Minibinder variants against a Psychromonas FecR domain protein

The starting minibinder covered a mostly β-stranded surface near the C-terminus of the target sequence, which came from a FecR protein domain-containing protein of Psychromonas. This surface offered backbone edges for strand pairing and a hydrophobic patch bordered by polar residues. All structures and binding changes described here were computational predictions rather than experimental observations.

Target sequence: MYSIHHAKGICMGTRVFSYVILALSLSCFSAHADPAFIGTIKTLQGKVSIQVGSSTFVAQVNDKLYEGYLIATQDHSNIGLVFIDGTQLSIGPSSQVIINRYLFSPKQKQYSFDVMIEKGCAIYSSGKLGELSPDSIKVQTPEATIGVRGTKFLVEVE

Starting binder, 83 residues: MKYLKIVVNLIDVIKSLELYFGLKKGYFVFEITYKSGRKIYIYVSKYGVKARDENGKLLDKVILSEEERNSDIDIVIVIPLND

Co-folded model of the target and the binder:
Amino acid sequence: MYSIHHAKGICMGTRVFSYVILALSLSCFSAHADPAFIGTIKTLQGKVSIQVGSSTFVAQVNDKLYEGYLIATQDHSNIGLVFIDGTQLSIGPSSQVIINRYLFSPKQKQYSFDVMIEKGCAIYSSGKLGELSPDSIKVQTPEATIGVRGTKFLVEVE
Amino acid sequence: MKYLKIVVNLIDVIKSLELYFGLKKGYFVFEITYKSGRKIYIYVSKYGVKARDENGKLLDKVILSEEERNSDIDIVIVIPLND
């Protein structure tokens, strides 16, 4: 398995990503008849690809997110995601992130937020899911899983 | 060696402690679970960072914490993966 990550590889602290999150995360939480989407792409810089199954396409702002998406950023690119509960995930350059599972069902008290950072870096910022069920949050990496009871942090995987 | 890096901002930590816990505990906890099933716990407060294993033993090789000399302090936690 490769997993060695010598791509440009500089993923600075949270200050590098802060300008990307500026564009308003709150306006897109509405109930839809759309099947099972879990979030929306809110910000985008550079070229970012999404793979689902055998299909690959280039991400665009306002695209809907679904479980199983593999999001791959290039050098000098990044992407900001907002999930339906308000959770935010910003993915930095030279990164690969998989959305393994997302479930936000407060009436049934069913929650899950499970992402895998295969390489690169991402900033997690909690939403309502993290407030209601912090134990349901898992940020995975190839070597370890991060459980968190907190609000915002950056993870970098080499 | 491979390692996992987690960065938190001190101002964000303080705000989160006030928002979610009312500062009663004074720290956040990260639970790191390795593939082997071993766990470590990283406690983050306004005073710094400490790491302990499941038995409460302090781990001195897990954390490097750096303070910025300005008002915007990032805390960098470095977790070695192969020791």

The binder's first strand paired with target Leu154 and Glu156, and its second with target Thr145 and Gly147. Binder Leu4, Ile6, Val8, Phe30 and Ile32 covered the patch formed by target Ile146, Val148 and Phe153. Each design was made from, and compared with, the best one so far, called the incumbent.

The first design combined G22F and V78L, ranked better and became the incumbent. Neither position, one in a loop and the other in the sixth strand, held a steady target contact before or after. Binder Leu4 gained contact with target Thr141, but the benefit could not be assigned to either mutation.

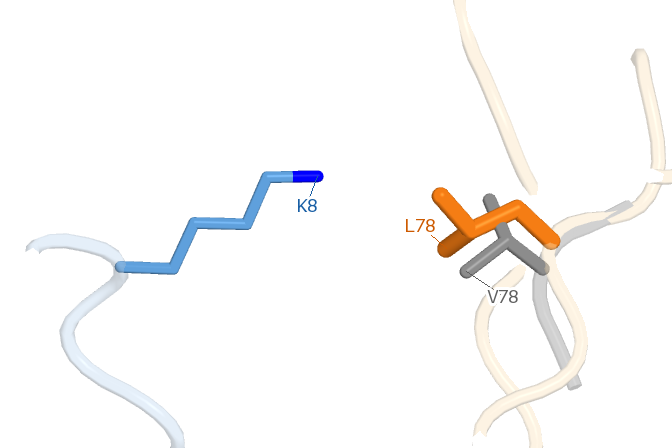
V78L is shown with target Lys8, with the old side chain in gray, the new one in orange and the target in blue. Throughout, dashed lines are the polar contacts of just the one model drawn; only those that persist from model to model count as bonds in the text.

R69A, in the second helix, was predicted to be strongly deleterious and was dropped. Binder Arg69 had no stable partner on the target, yet the alanine variant could not be placed reliably. The contacts did not explain the loss.

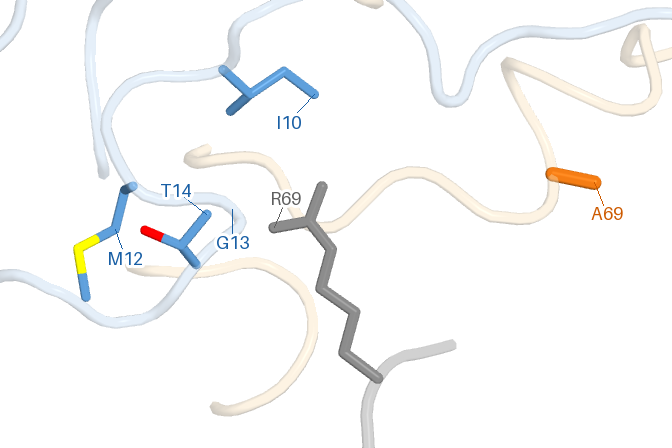
R69A is overlaid on the incumbent's pose, with target Ile10, Met12, Gly13 and Thr14.

With F30Y and L78I together, the modelled interface deteriorated sharply, and neither was kept. In the binder's second strand, Phe30 had rested against target Val148, Thr151 and Phe153, whereas tyrosine exchanged Thr151 for Ile146. Binder Phe28 also shifted from target Thr151 to Arg149, while position 78 still lacked a steady contact. A hydroxyl may have been costly in the hydrophobic patch, though this design did not separate the two mutations.

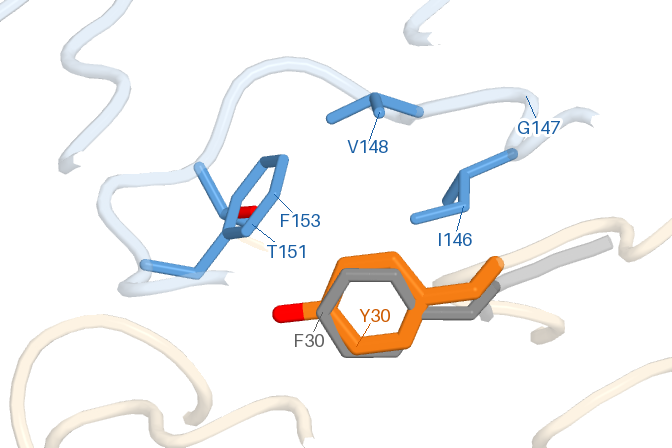
F30Y is shown with target Ile146, Val148, Thr151 and Phe153.

K2M ranked far worse and was discarded. Lys2, early in the binder's first strand, had made no consistent target contact, and the methionine variant had no dependable binding pose. No specific interaction accounted for the result.

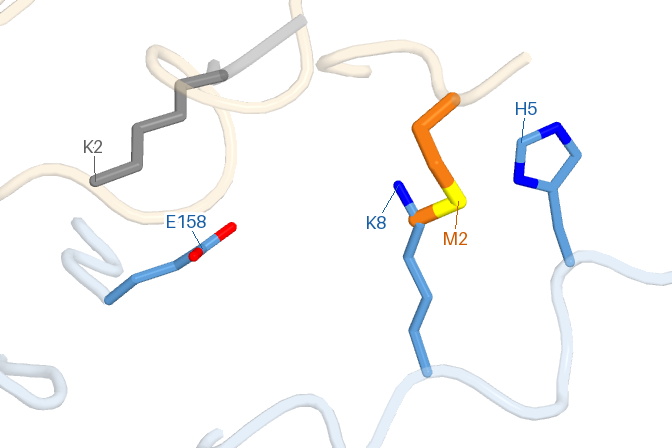
K2M is overlaid on the incumbent's pose, with target His5, Lys8 and Glu158.

F28E was predicted to be beneficial and was carried forward. The second-strand phenylalanine had simply leaned on target Thr151. Glutamate lay against target Gly150 and hydrogen-bonded to both the backbone and the side chain of Thr151. A polar residue apparently suited this loop, even though binder Leu4 lost target Thr141 and binder Phe30 lost target Thr151.

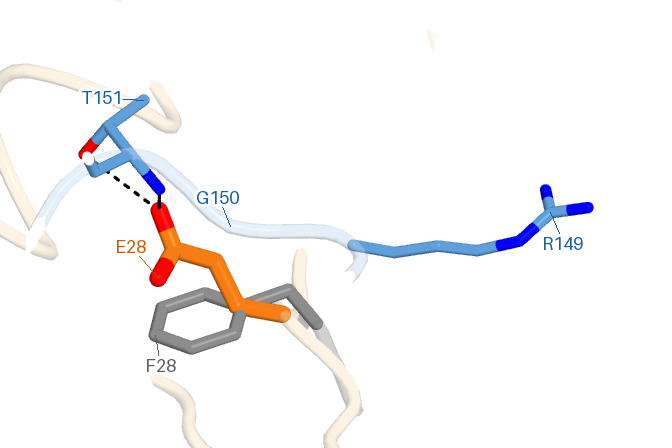
F28E is shown with target Arg149, Gly150 and Thr151.

L4T was predicted to be severely damaging, so leucine stayed in the first strand. It had sat against target Ile146, whereas threonine only grazed that residue and target Thr141, Val155 and Glu156. Binder Glu28 also lost its bond to the backbone of target Thr151. Threonine was probably too short and polar to cover this part of the patch.

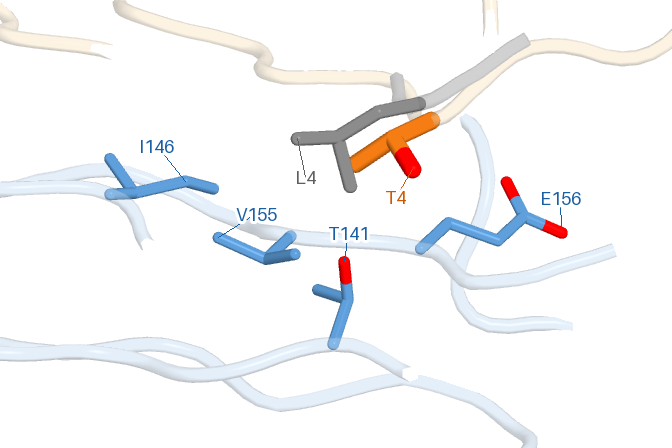
L4T is shown with target Thr141, Ile146, Val155 and Glu156, with the old binder overlaid on the new pose.

The F30Q design ranked worse and was set aside. Glutamine hydrogen-bonded to the backbone of target Gly147 but gave up the ring's contacts with target Ile146, Val148 and Phe153. Binder Leu4 moved from target Ile146 to Thr141, and binder Lys5 lost its salt bridge to target Glu156. New contacts from binder Asp12 to target Gly150 and Thr151 seemingly could not repay the lost hydrophobic burial.

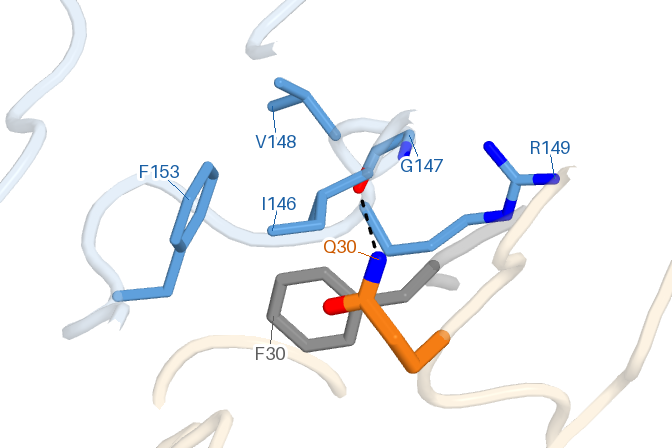
F30Q is shown with target Ile146, Gly147, Val148 and Phe153.

Combining E31R and Y34W gave a design that ranked far worse, leaving the incumbent in place. In the binder's second strand, Glu31 had paired with the backbone of target Gly147, and Tyr34 had brushed target Glu143 and Ala144. The variant's placement was too uncertain to interpret. Repulsion from target Arg149 and crowding by tryptophan were both possible causes.

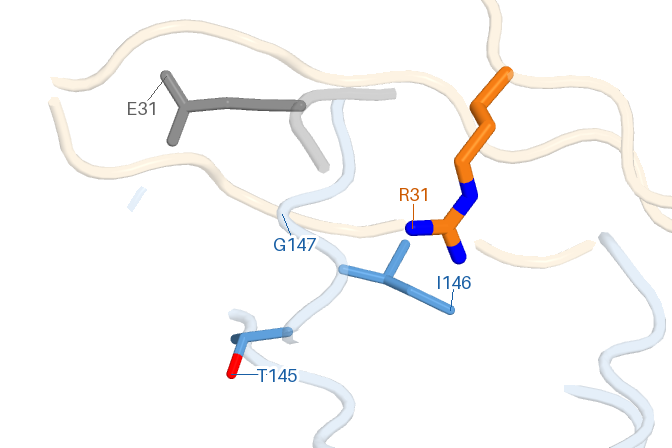
E31R is overlaid on the incumbent's pose, with target Thr145, Ile146 and Gly147.

E31L with T33Y was predicted to be highly deleterious, and both were dropped. These second-strand positions kept their backbone bonds to target Gly147 and Thr145, and the tyrosine added packing against Thr145. Binder Leu4 reached target Val155, while binder Glu28 lost its bond to the backbone of target Thr151. The modest contact changes did not readily explain so large a decline.

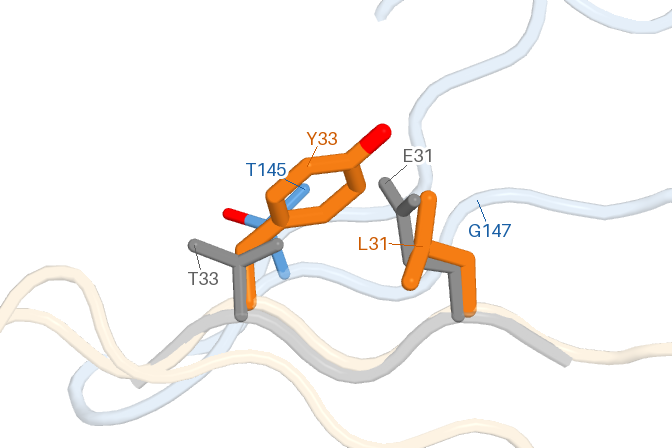
E31L and T33Y are shown with target Thr145 and Gly147.

With T33D alone, the modelled interface deteriorated, and threonine was retained. The backbone bond to target Thr145 persisted, and binder Lys35 gained one to target Glu143, so the contacts gave no clear cause. Threonine's β-branched shape, which favors strands and which both aspartate and tyrosine lack, may have mattered.

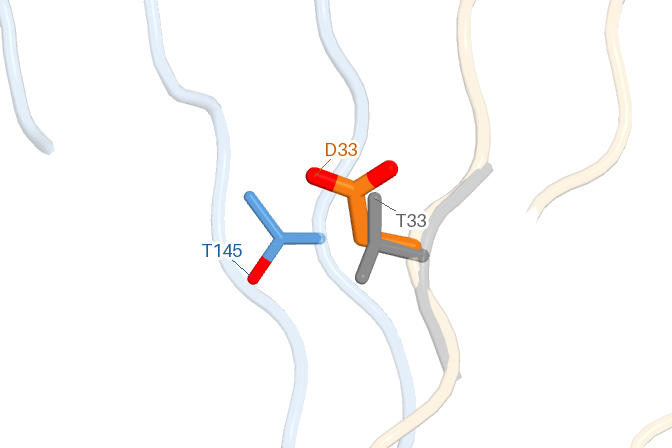
T33D is shown with target Thr145.

The pair E31D and Y34F ranked worse and was not adopted. Binder Asp31 kept the backbone bond to target Gly147, packed against it and formed a salt bridge with target Arg149. Binder Phe34, like the tyrosine, only skimmed target Glu143 and Ala144. Binder Lys35 gained a backbone bond to target Glu143, but binder Glu28 lost its bond to the backbone of target Thr151. Aspartate's poor fit in strands or the missing tyrosine hydroxyl might have outweighed the salt bridge.

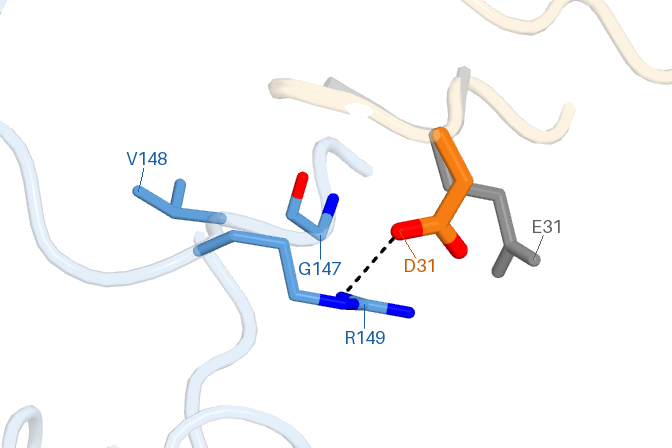
E31D is shown with target Gly147, Val148 and Arg149.

F21P was predicted to be advantageous and entered the incumbent. Neither residue at this loop position engaged the target steadily, but its binder neighbors Tyr20 and Phe22 both gained contact with target Glu131. Proline restricts the backbone and may have held the loop in a shape that presented those rings.

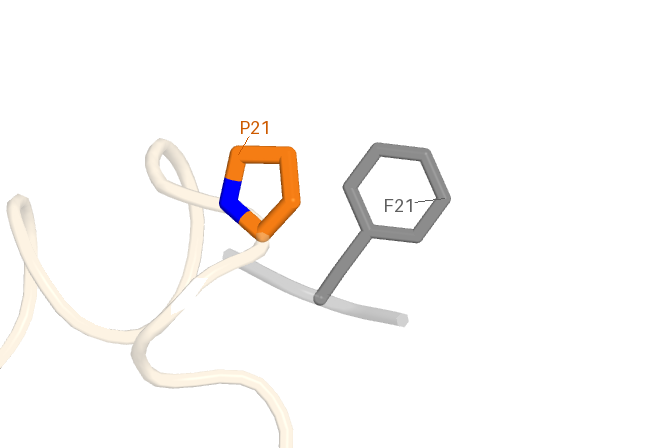
F21P is shown with the old binder overlaid on the new pose and no target residue near enough to draw.

Together, L23F and I32V were predicted to be neutral, and the incumbent stood. In the binder's loop, Phe23 kept leucine's contact with target Arg149 and added Gly150. In the second strand, the shorter Val32 lost target Ile146 and only lightly met Ala144 and Thr145. Binder Val8 replaced Ile6 against target Phe153, binder Phe22 left target Arg149, and binder Glu28 lost a hydrogen bond to target Thr151. Gains and losses may have cancelled.

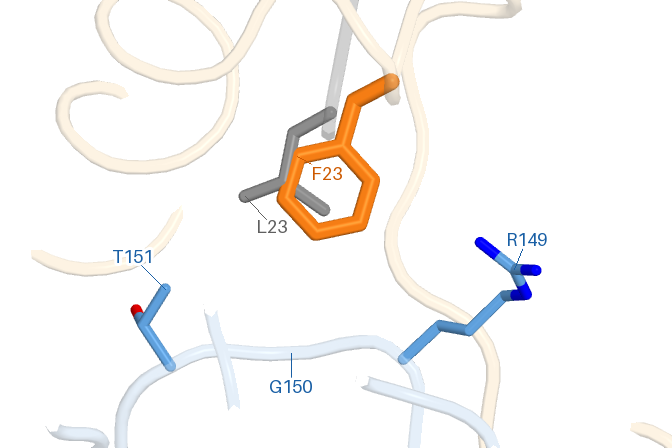
L23F is shown with target Arg149, Gly150 and Thr151.

With A51I, in the fourth strand, the modelled interface improved, and the mutation was kept. Alanine had made no lasting contact, whereas isoleucine reached Tyr2 and Ile4 near the target's N-terminus. Binder Ile40 and Val49 also settled against target Tyr2 and Ile4, respectively. The larger side chain plausibly completed a second hydrophobic cluster.

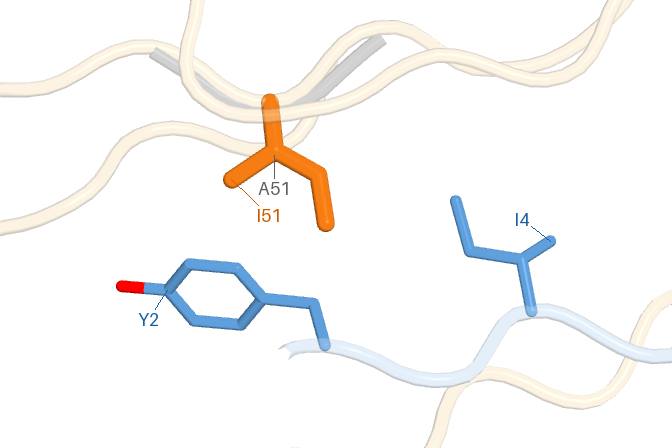
A51I is shown with target Tyr2 and Ile4, with the old binder overlaid on the new pose.

L78I on its own was predicted to be tolerated, ranking about level with the incumbent, which was retained. By this stage binder Leu78 paired with the backbone of target Ser3 and lay against Ser3 and His5. Isoleucine preserved the pairing without the packing, and binder Tyr3 gained a backbone bond to target Glu158. The backbone at position 78 seemed to matter more than the exact side-chain shape.

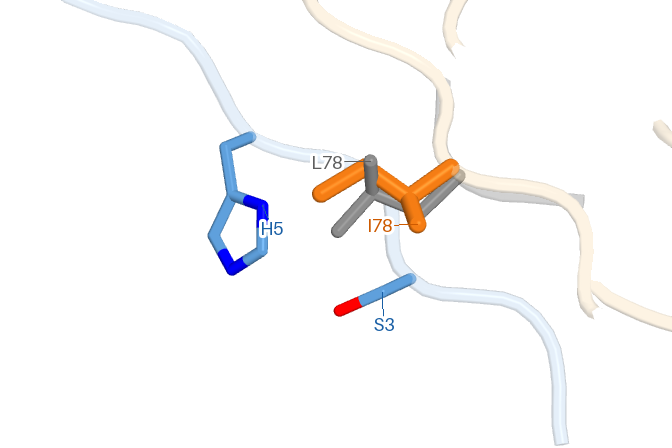
L78I is shown with target Ser3 and His5.

E28H ranked about the same and was not taken forward. Glutamate had touched target Gly150 and hydrogen-bonded to Thr151, while histidine rested on both without that bond. Binder Ser16 lost its own bond to target Thr151, and binder Phe22 lost contact with target Pro134. This suggested that polarity at position 28 counted for more than any particular hydrogen bond.

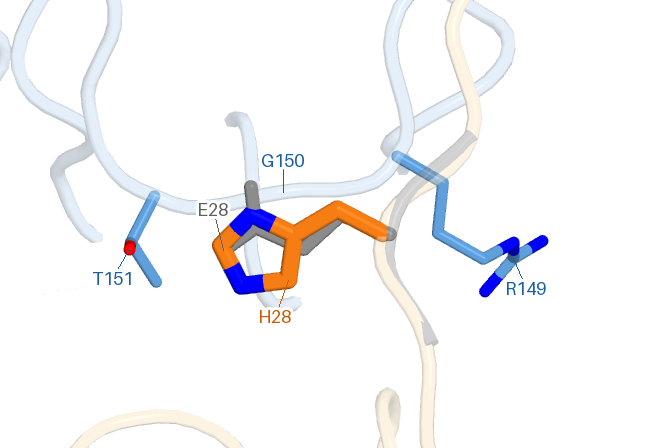
E28H is shown with target Arg149, Gly150 and Thr151.

I51M was predicted to be very damaging, and isoleucine remained. Methionine held neither of its contacts with target Tyr2 and Ile4. Binder Val8 also lost target Phe153, binder Leu23 lost target Arg149, and binder Glu68 lost its hydrogen bond to target His6. Since alanine and methionine both fared worse than isoleucine, the site probably favored branched bulk over hydrophobicity alone.

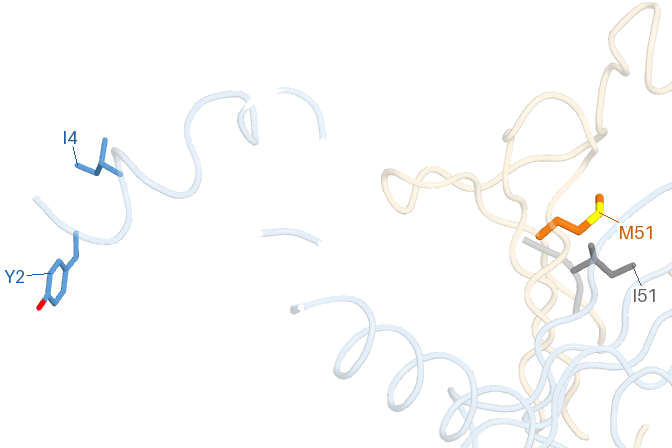
I51M is shown with target Tyr2 and Ile4.

The best design overall carried F21P, G22F, F28E, A51I and V78L. It ranked far better than the start, and its interface was predicted with confidence.

Final binder: MKYLKIVVNLIDVIKSLELYPFLKKGYEVFEITYKSGRKIYIYVSKYGVKIRDENGKLLDKVILSEEERNSDIDIVILIPLND

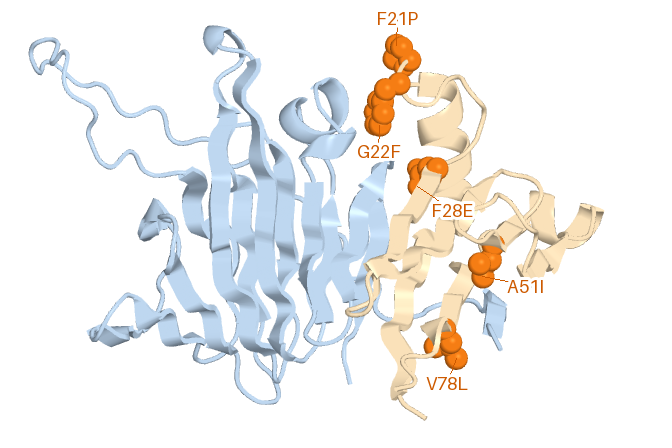
The whole final complex is shown with the target in pale blue, the binder in pale orange and the side chains that differ from the start as orange spheres.

The predictions favored a binder that paired its first two strands with the target's C-terminal strands, and its sixth with target Ser3, His5 and Ala7. Hydrophobic side chains at binder positions 4, 6, 8, 30 and 32, notably Leu4 and Phe30, covered target Ile146, Val148 and Phe153, while branched Ile51 suited target Tyr2 and Ile4. The predictions also favored glutamate or histidine at binder position 28, beside target Gly150 and Thr151, and proline at 21 between two aromatic residues. Changes to avoid were polar replacements for binder Leu4 or Phe30, methionine at 51, aspartate at 33, and the tested pairs that altered Glu31 with Thr33 or Tyr34. Binder Lys2 and Arg69 were also best left alone, despite having no steady contact with the target.